Interviewer: The target is a YCII-related domain-containing protein from Candidatus Roizmanbacteria, or possibly one domain of it: MKYFVITYIHADIVGWKKYLPTHVFYLHKLSENGTLVISGPFISTPHKSAMFILLTDSQEKAIKLIKKDPLMIHGLVSEYTIAEWNPIFGAFELKKNK

The starting binder is an antibody Fv: VH: EVQLVESGGGLVQPGGSLRLSCAASGFTFKKYIIHWVRQAPGKGLEWVGWINLRWYSTDYADSVKGRFTISADTSKNTAYLQMNSLRAEDTAVYYCARGLQWFDYWGQGTLVTVSS VL: DIQMTQSPSSLSASVGDRVTITCRASQDIYDNLAWYQQKPGKAPKLLIYSFNTKPSGVPSRFSGSGSGTDFTLTISSLQPEDFATYYCQQVESSPFTFGQGTKVEIK

A model of the two together, with the target as the first chain:
Amino acid sequence: MKYFVITYIHADIVGWKKYLPTHVFYLHKLSENGTLVISGPFISTPHKSAMFILLTDSQEKAIKLIKKDPLMIHGLVSEYTIAEWNPIFGAFELKKNK
Amino acid sequence: EVQLVESGGGLVQPGGSLRLSCAASGFTFKKYIIHWVRQAPGKGLEWVGWINLRWYSTDYADSVKGRFTISADTSKNTAYLQMNSLRAEDTAVYYCARGLQWFDYWGQGTLVTVSS
Amino acid sequence: DIQMTQSPSSLSASVGDRVTITCRASQDIYDNLAWYQQKPGKAPKLLIYSFNTKPSGVPSRFSGSGSGTDFTLTISSLQPEDFATYYCQQVESSPFTFGQGTKVEIK
Repeated sequence: MKYFVITYIHADIVGWKKYLPTHVFYLHKLSENGTLVISGPFISTPHKSAMFILLTDSQEKAIKLIKKDPLMIHGLVSEYTIAEWNPIFGAFELKKNK
Repeated sequence: EVQLVESGGGLVQPGGSLRLSCAASGFTFKKYIIHWVRQAPGKGLEWVGWINLRWYSTDYADSVKGRFTISADTSKNTAYLQMNSLRAEDTAVYYCARGLQWFDYWGQGTLVTVSS
Repeated sequence: DIQMTQSPSSLSASVGDRVTITCRASQDIYDNLAWYQQKPGKAPKLLIYSFNTKPSGVPSRFSGSGSGTDFTLTISSLQPEDFATYYCQQVESSPFTFGQGTKVEIK
């Protein structure tokens, strides 16, 4: 299992707001099965944007999960990034691994 | 157990203001969306608006935009519906409900009567 | 905004009858349809979500079907306690609109 950090940018705020509850439900489903590690909006950024971390076997599987997100399905993610992440320091993994 | 309890309903004159409260317990408040739904006497359900506490976003029905404001105090696990410029057609039982999309838990409702 | 048209507005049926209530959305809502039951003087209760899934405690006589724009709630054998008003709701996008309701009377 590997960590993938994903960022979204949303240019269409009207559309984003319409589908935000549907997106939140999708995040809840991923959280219940352990796939969603953490999620939240960026604050004070030029565009509405957010970050989340998925725990999956591969980048391909992480991308498949992103494509099922209602925000992605409805064309409400104007840009996204994905990168594999290896957490080394901080409270995140040190607390979980003790 | 999940519970939602509305309060603050009452009699108010047209043009007046009233604030409703929705006290929540039994769940992680900021992970969910709180919806307000109203029902005029003898009528159907009308969705009023929602608040998402993770992004502090709100949305409203056109019938209440500009007059009603939804807010929350996460330290008290409580959502609020501030109703201004009230009209006779705002007379209803007001429910709060927990959802993400569908509304799995509802409060008991609080009656608001707008009448001279 | 997505309009929800529910029919019939009311019906009368005998105990043991099969009852169907339909709900039509003005545009595709996929499986994002909920049904609620409301008894007089009470808050609504979630009956069906994701068009056909029952939460715990909902009797087996209730079922949902449909897809896209056309959805149906079925009560296979009406019981005296099923006297209520039933509402559909689209939960695809905000604003989350309800159907007008269907009043079921036991005769």

Where do they meet?

Designer: Mainly along a helical stretch of the target, from Trp16 to His28. The heavy chain covers the target's hydrophobic Trp16, Leu20, Pro21, Val24 and Phe25, while light CDR3 hydrogen-bonds to its Lys18, Thr22 and His74. Numbering is sequential along each chain. All structures and outcomes here are computed, and none is measured.

Interviewer: What does heavy Q101N do?

Designer: Heavy Gln101, in CDR3, rests against target Thr22 and Phe25. Predicted affinity increases greatly, and this mutant becomes the parent, the design to build on and compare against. Asn101 keeps both contacts and adds target Pro21. Light Tyr49 now meets target Phe25, and light Val91 makes a backbone hydrogen bond to target Thr22. The shorter amide probably lets both chains settle closer.

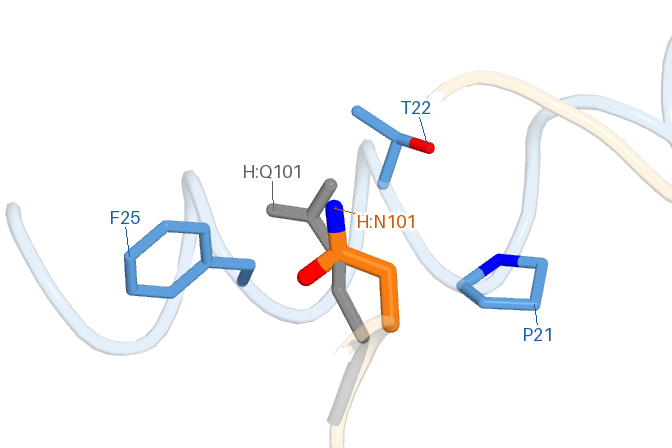
Heavy Q101N, with the old side chain gray, the new one orange, and target Pro21, Thr22 and Phe25 blue. In every panel, a dashed line is a polar contact in that particular model; the text goes by what most predictions agree on, which may be fewer bonds.

Interviewer: And heavy N101Y?

Designer: Tyrosine replaces the asparagine lying against target Pro21, Thr22 and Phe25. Predicted binding is sharply reduced, so Asn101 stays. The model cannot place this mutant reliably, perhaps because the ring is too large for the space.

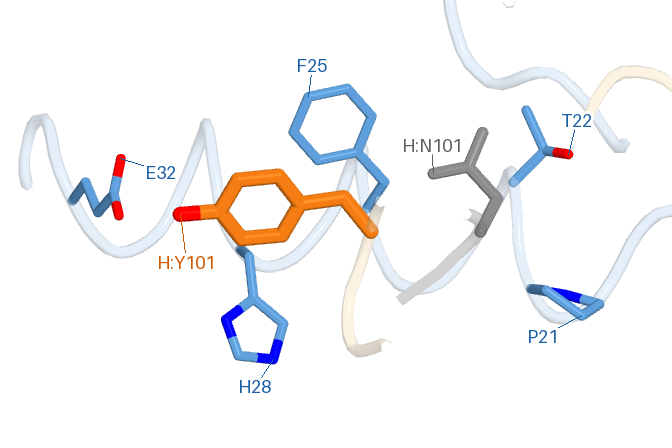
Heavy N101Y laid onto the parent's pose, near target Pro21, Thr22, Phe25 and His28.

Interviewer: What about heavy W55Y + light S94T?

Designer: Heavy Trp55, in CDR2, touches target Trp16, Leu20, Pro41, Lys48, Ser49 and Ala50. Light Ser94, in CDR3, touches target Lys18, and their backbones share a hydrogen bond. Predicted binding is essentially unchanged, and the parent stays. Tyr55 keeps only the first three contacts and Thr94 only the hydrogen bond, while heavy Tyr56 reaches target Ile43. The gain may offset the losses.

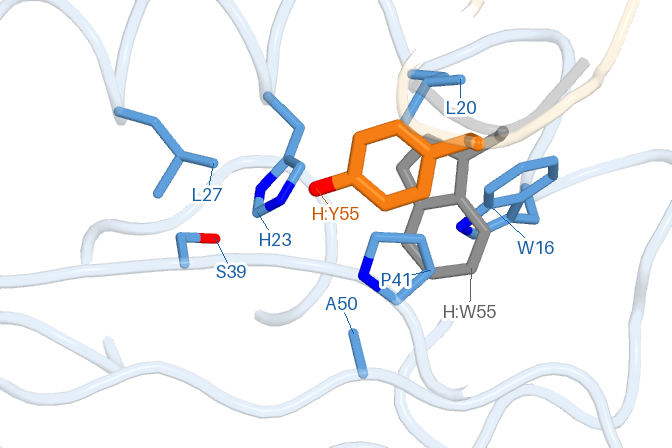
Heavy W55Y among target residues including Trp16, Leu20, Pro41 and Ala50.

Interviewer: How does light S93R fare?

Designer: Light Ser93 sits against target Lys18 and Tyr19. By the model, the mutant is far less likely to bind, and it is dropped. No dependable arrangement emerges. A long, positive arginine could crowd this spot or be repelled by the target lysine.

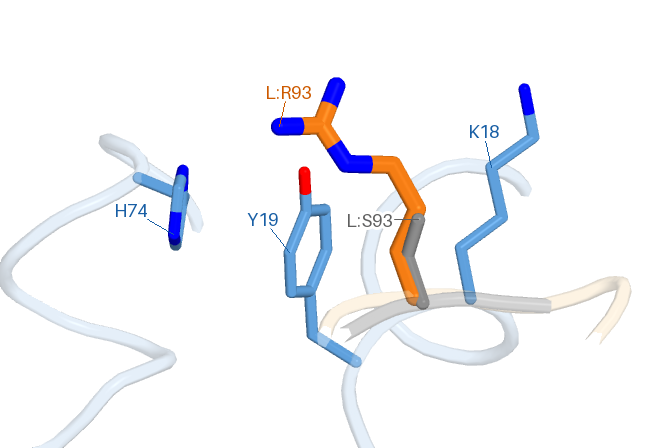
Light S93R laid onto the parent's pose, beside target Lys18, Tyr19 and His74.

Interviewer: What happens with heavy K31H?

Designer: Heavy Lys31, in CDR1, makes a backbone hydrogen bond to target His28. Predicted affinity decreases steeply, so lysine remains. The mutant's placement is uncertain, and a backbone contact does not explain why the side chain matters so much.

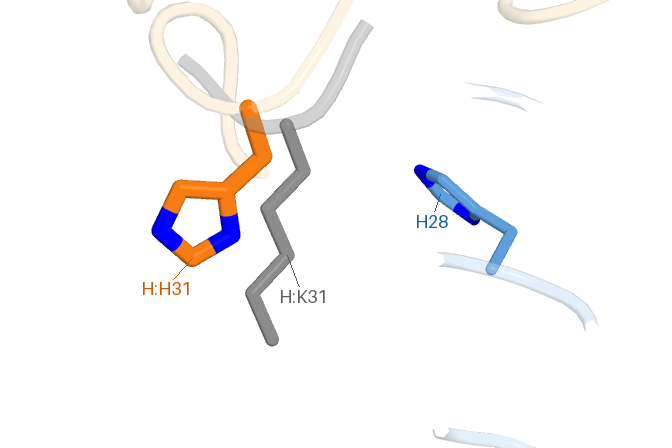
Heavy K31H laid onto the parent's pose, with target His28.

Interviewer: And heavy N101E?

Designer: This swaps the neutral amide against target Pro21, Thr22 and Phe25 for an acid. Predicted binding is greatly reduced, and the parent stands. There is no trustworthy pose to inspect. Similarly sized glutamine does dock here, so the likely cost is burying a charge against a mostly nonpolar patch.

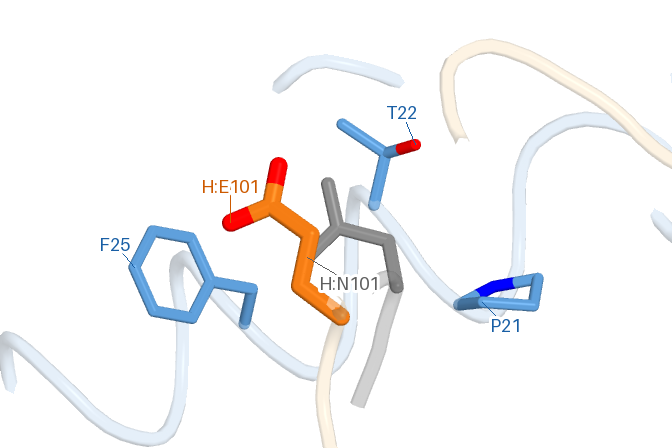
Heavy N101E with target Pro21, Thr22 and Phe25.

Interviewer: What comes of heavy L100Y + light S94Q?

Designer: Heavy Leu100, in CDR3, leans on target Phe25 and His28, and light Ser94 holds target Lys18. The model finds this mutant much less likely to bind, so neither mutation is kept. It yields no convincing complex. Both side chains grow and either might crowd the interface, but their effects cannot be separated.

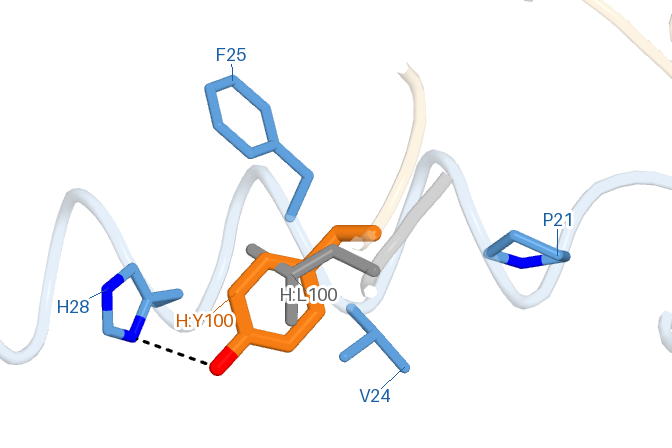
Heavy L100Y with target Pro21, Val24, Phe25 and His28.

Interviewer: What about heavy T58D + light S94T?

Designer: Heavy Thr58, in CDR2, has a backbone hydrogen bond to target Lys17, and light Ser94 has its hold on target Lys18. Predicted affinity increases, and both mutations enter the parent. Asp58 keeps its bond and adds a salt bridge to Lys17, while Thr94 preserves serine's contacts.

Heavy Asp59 also meets target Lys17, heavy Tyr56 reaches target Ile43, and heavy Trp55 gains a backbone hydrogen bond to target Lys48. Heavy Lys31 lets go of target His28, and heavy Arg54 of target Pro41. The charge pairing is a plausible cause, though neither mutation is tried alone.

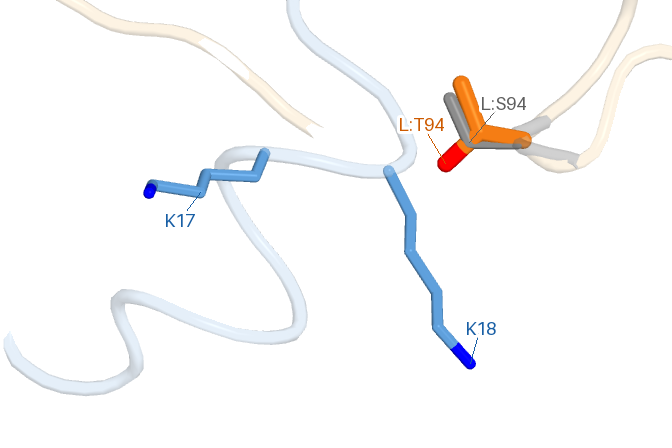
Light S94T with target Lys17 and Lys18.

Interviewer: How does light T94W do?

Designer: Light Thr94 lies against target Lys18, bonded backbone to backbone. There is a large decrease in predicted affinity, so threonine stays. The model settles on no clear pose. Serine and threonine both fit here, which suggests that an indole is too bulky to let the backbones meet.

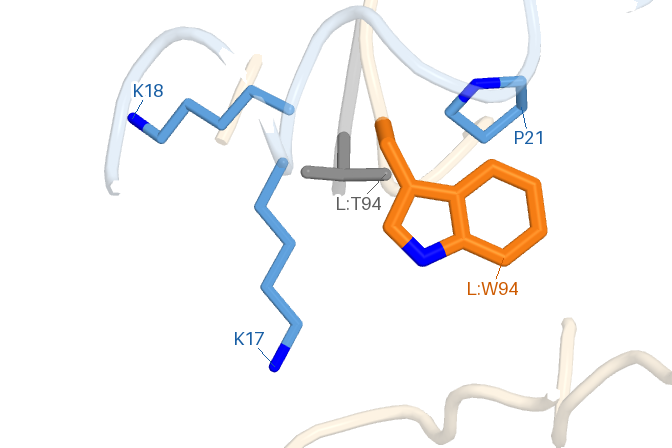
Light T94W with target Lys17, Lys18 and Pro21.

Interviewer: And heavy I33S?

Designer: Heavy Ile33, in CDR1, covers target Pro21 and Val24. Predicted binding is strongly reduced, and the mutant is set aside. Ser33 makes no consistent contact. Heavy Trp55 gains target Val24 but loses Lys48 and Ala50, and heavy Trp50 loses target Lys17. A small polar residue probably leaves the hydrophobic patch poorly covered.

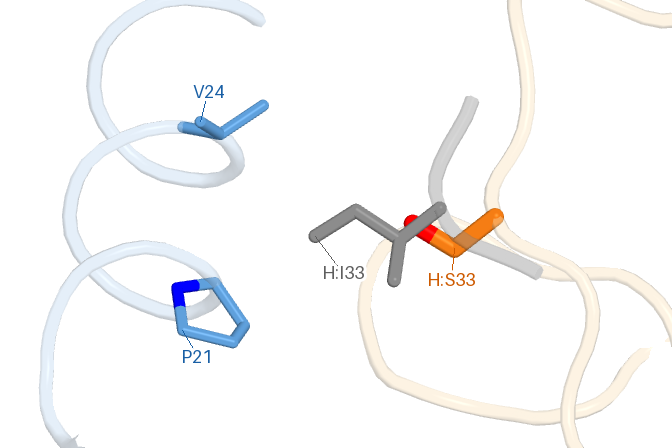
Heavy I33S with target Pro21 and Val24.

Interviewer: What does heavy S57T do?

Designer: Heavy Ser57, in CDR2, touches target Trp16. Predicted affinity stays about level, and the parent keeps serine. Thr57 makes the same contact, although heavy Trp55 loses its backbone bond to target Lys48. The extra methyl group seems to fit without adding much.

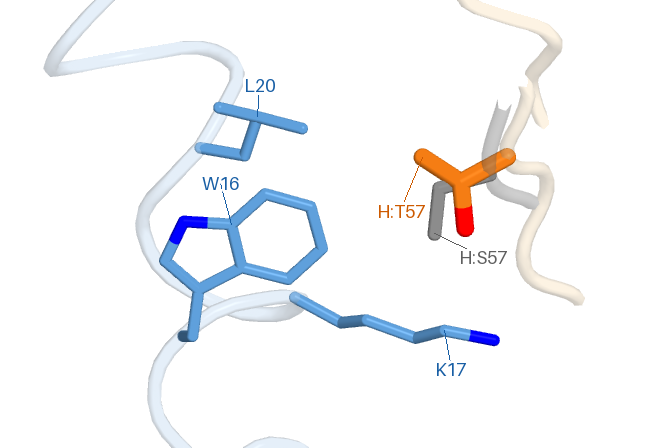
Heavy S57T with target Trp16, Lys17 and Leu20.

Interviewer: And heavy I33F?

Designer: Phenylalanine replaces the isoleucine over target Pro21 and Val24. Predicted binding is improved, making this the new parent. Phe33 retains both contacts and extends to target Leu20. Heavy Trp55 gains target Val24 and gives up Lys48 and Ala50, but it does that with Ser33 too. The likelier explanation is that the ring covers more hydrophobic surface.

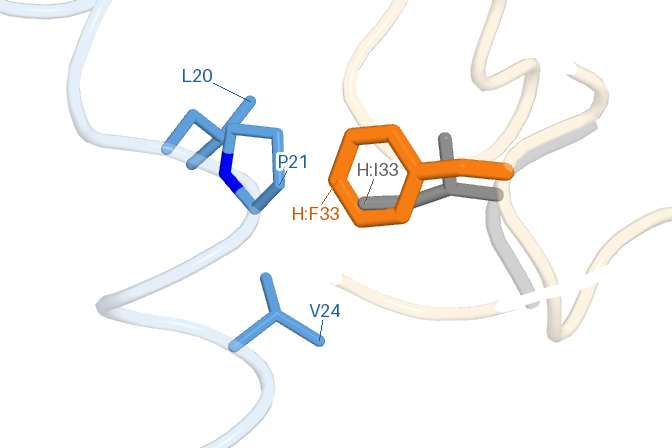
Heavy I33F with target Leu20, Pro21 and Val24.

Interviewer: What happens with heavy W50L + heavy N101I?

Designer: Heavy Trp50, in CDR2, spans target Lys17, Leu20 and Pro21, and heavy Asn101 meets target Pro21, Thr22 and Phe25. This mutant is less likely to bind, by the model, and is not carried forward. Leu50 only grazes target Pro21, Ile101 loses target Thr22, and light Tyr49 comes off target Phe25. Losing the broad ring, the amide or both could be responsible.

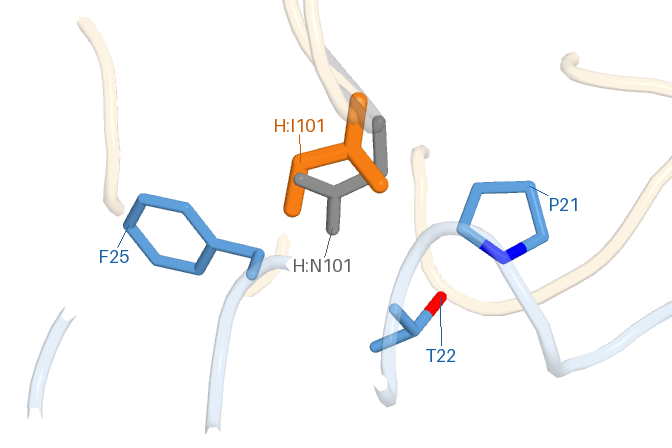
Heavy N101I with target Pro21, Thr22 and Phe25.

Interviewer: How about light Y30W?

Designer: Light Tyr30, in CDR1, just brushes target Ile73 and His74. Predicted binding is about the same, so tyrosine remains. Trp30 rests more fully on both, which suggests that extra contact at this edge counts for little.

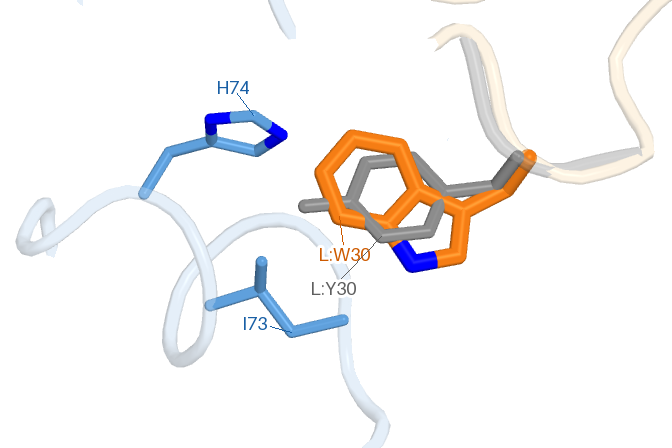
Light Y30W with target Ile73 and His74.

Interviewer: And light T94W on the present parent?

Designer: Light Thr94 still touches target Lys18 and bonds to its backbone. Again predicted affinity decreases sharply, and the parent is retained. No reliable pose appears, so heavy Phe33 apparently cannot make up for the presumed crowding.

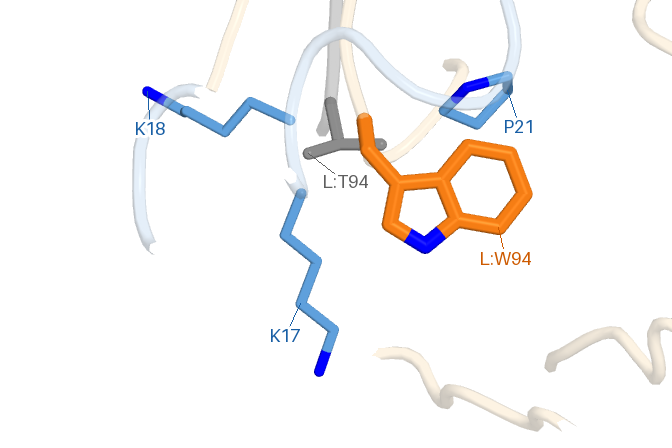
Light T94W beside target Lys17, Lys18 and Pro21.

Interviewer: Which design comes out best overall?

Designer: The one with heavy I33F + heavy T58D + heavy Q101N + light S94T. Its predicted binding is greatly improved over the start, and its interface is modelled with confidence. Its sequence is: VH: EVQLVESGGGLVQPGGSLRLSCAASGFTFKKYFIHWVRQAPGKGLEWVGWINLRWYSDDYADSVKGRFTISADTSKNTAYLQMNSLRAEDTAVYYCARGLNWFDYWGQGTLVTVSS VL: DIQMTQSPSSLSASVGDRVTITCRASQDIYDNLAWYQQKPGKAPKLLIYSFNTKPSGVPSRFSGSGSGTDFTLTISSLQPEDFATYYCQQVESTPFTFGQGTKVEIK

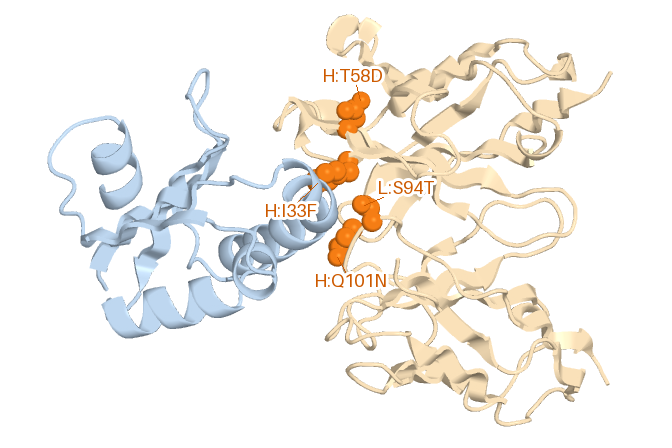
The whole final complex, with the target pale blue, the binder pale orange, and side chains that differ from the start as orange spheres.

Interviewer: What does this target want from a binder?

Designer: The predictions favor broad aromatic cover over target Trp16, Leu20, Pro21 and Val24, supplied by heavy Phe33, Trp50 and Trp55. Against target Pro21, Thr22 and Phe25, they favor a compact, neutral asparagine at heavy 101, with heavy Leu100, heavy Trp102 and light Tyr49 also gathered around that phenylalanine.

Light residues 91, 92 and 94 supply backbone hydrogen bonds to target Thr22 and Lys18, and small side chains at light 93 and 94 seem to suit that close approach. An acid at heavy 58, facing target Lys17, looks useful, though the evidence comes paired with light Thr94.

The predictions argue against a large ring or a negative charge at heavy 101, serine at heavy 33, histidine at heavy 31, arginine at light 93 and tryptophan at light 94. They favor added bulk over the hydrophobic patch at heavy 33, and compact side chains where the two CDR3 loops press against the helix.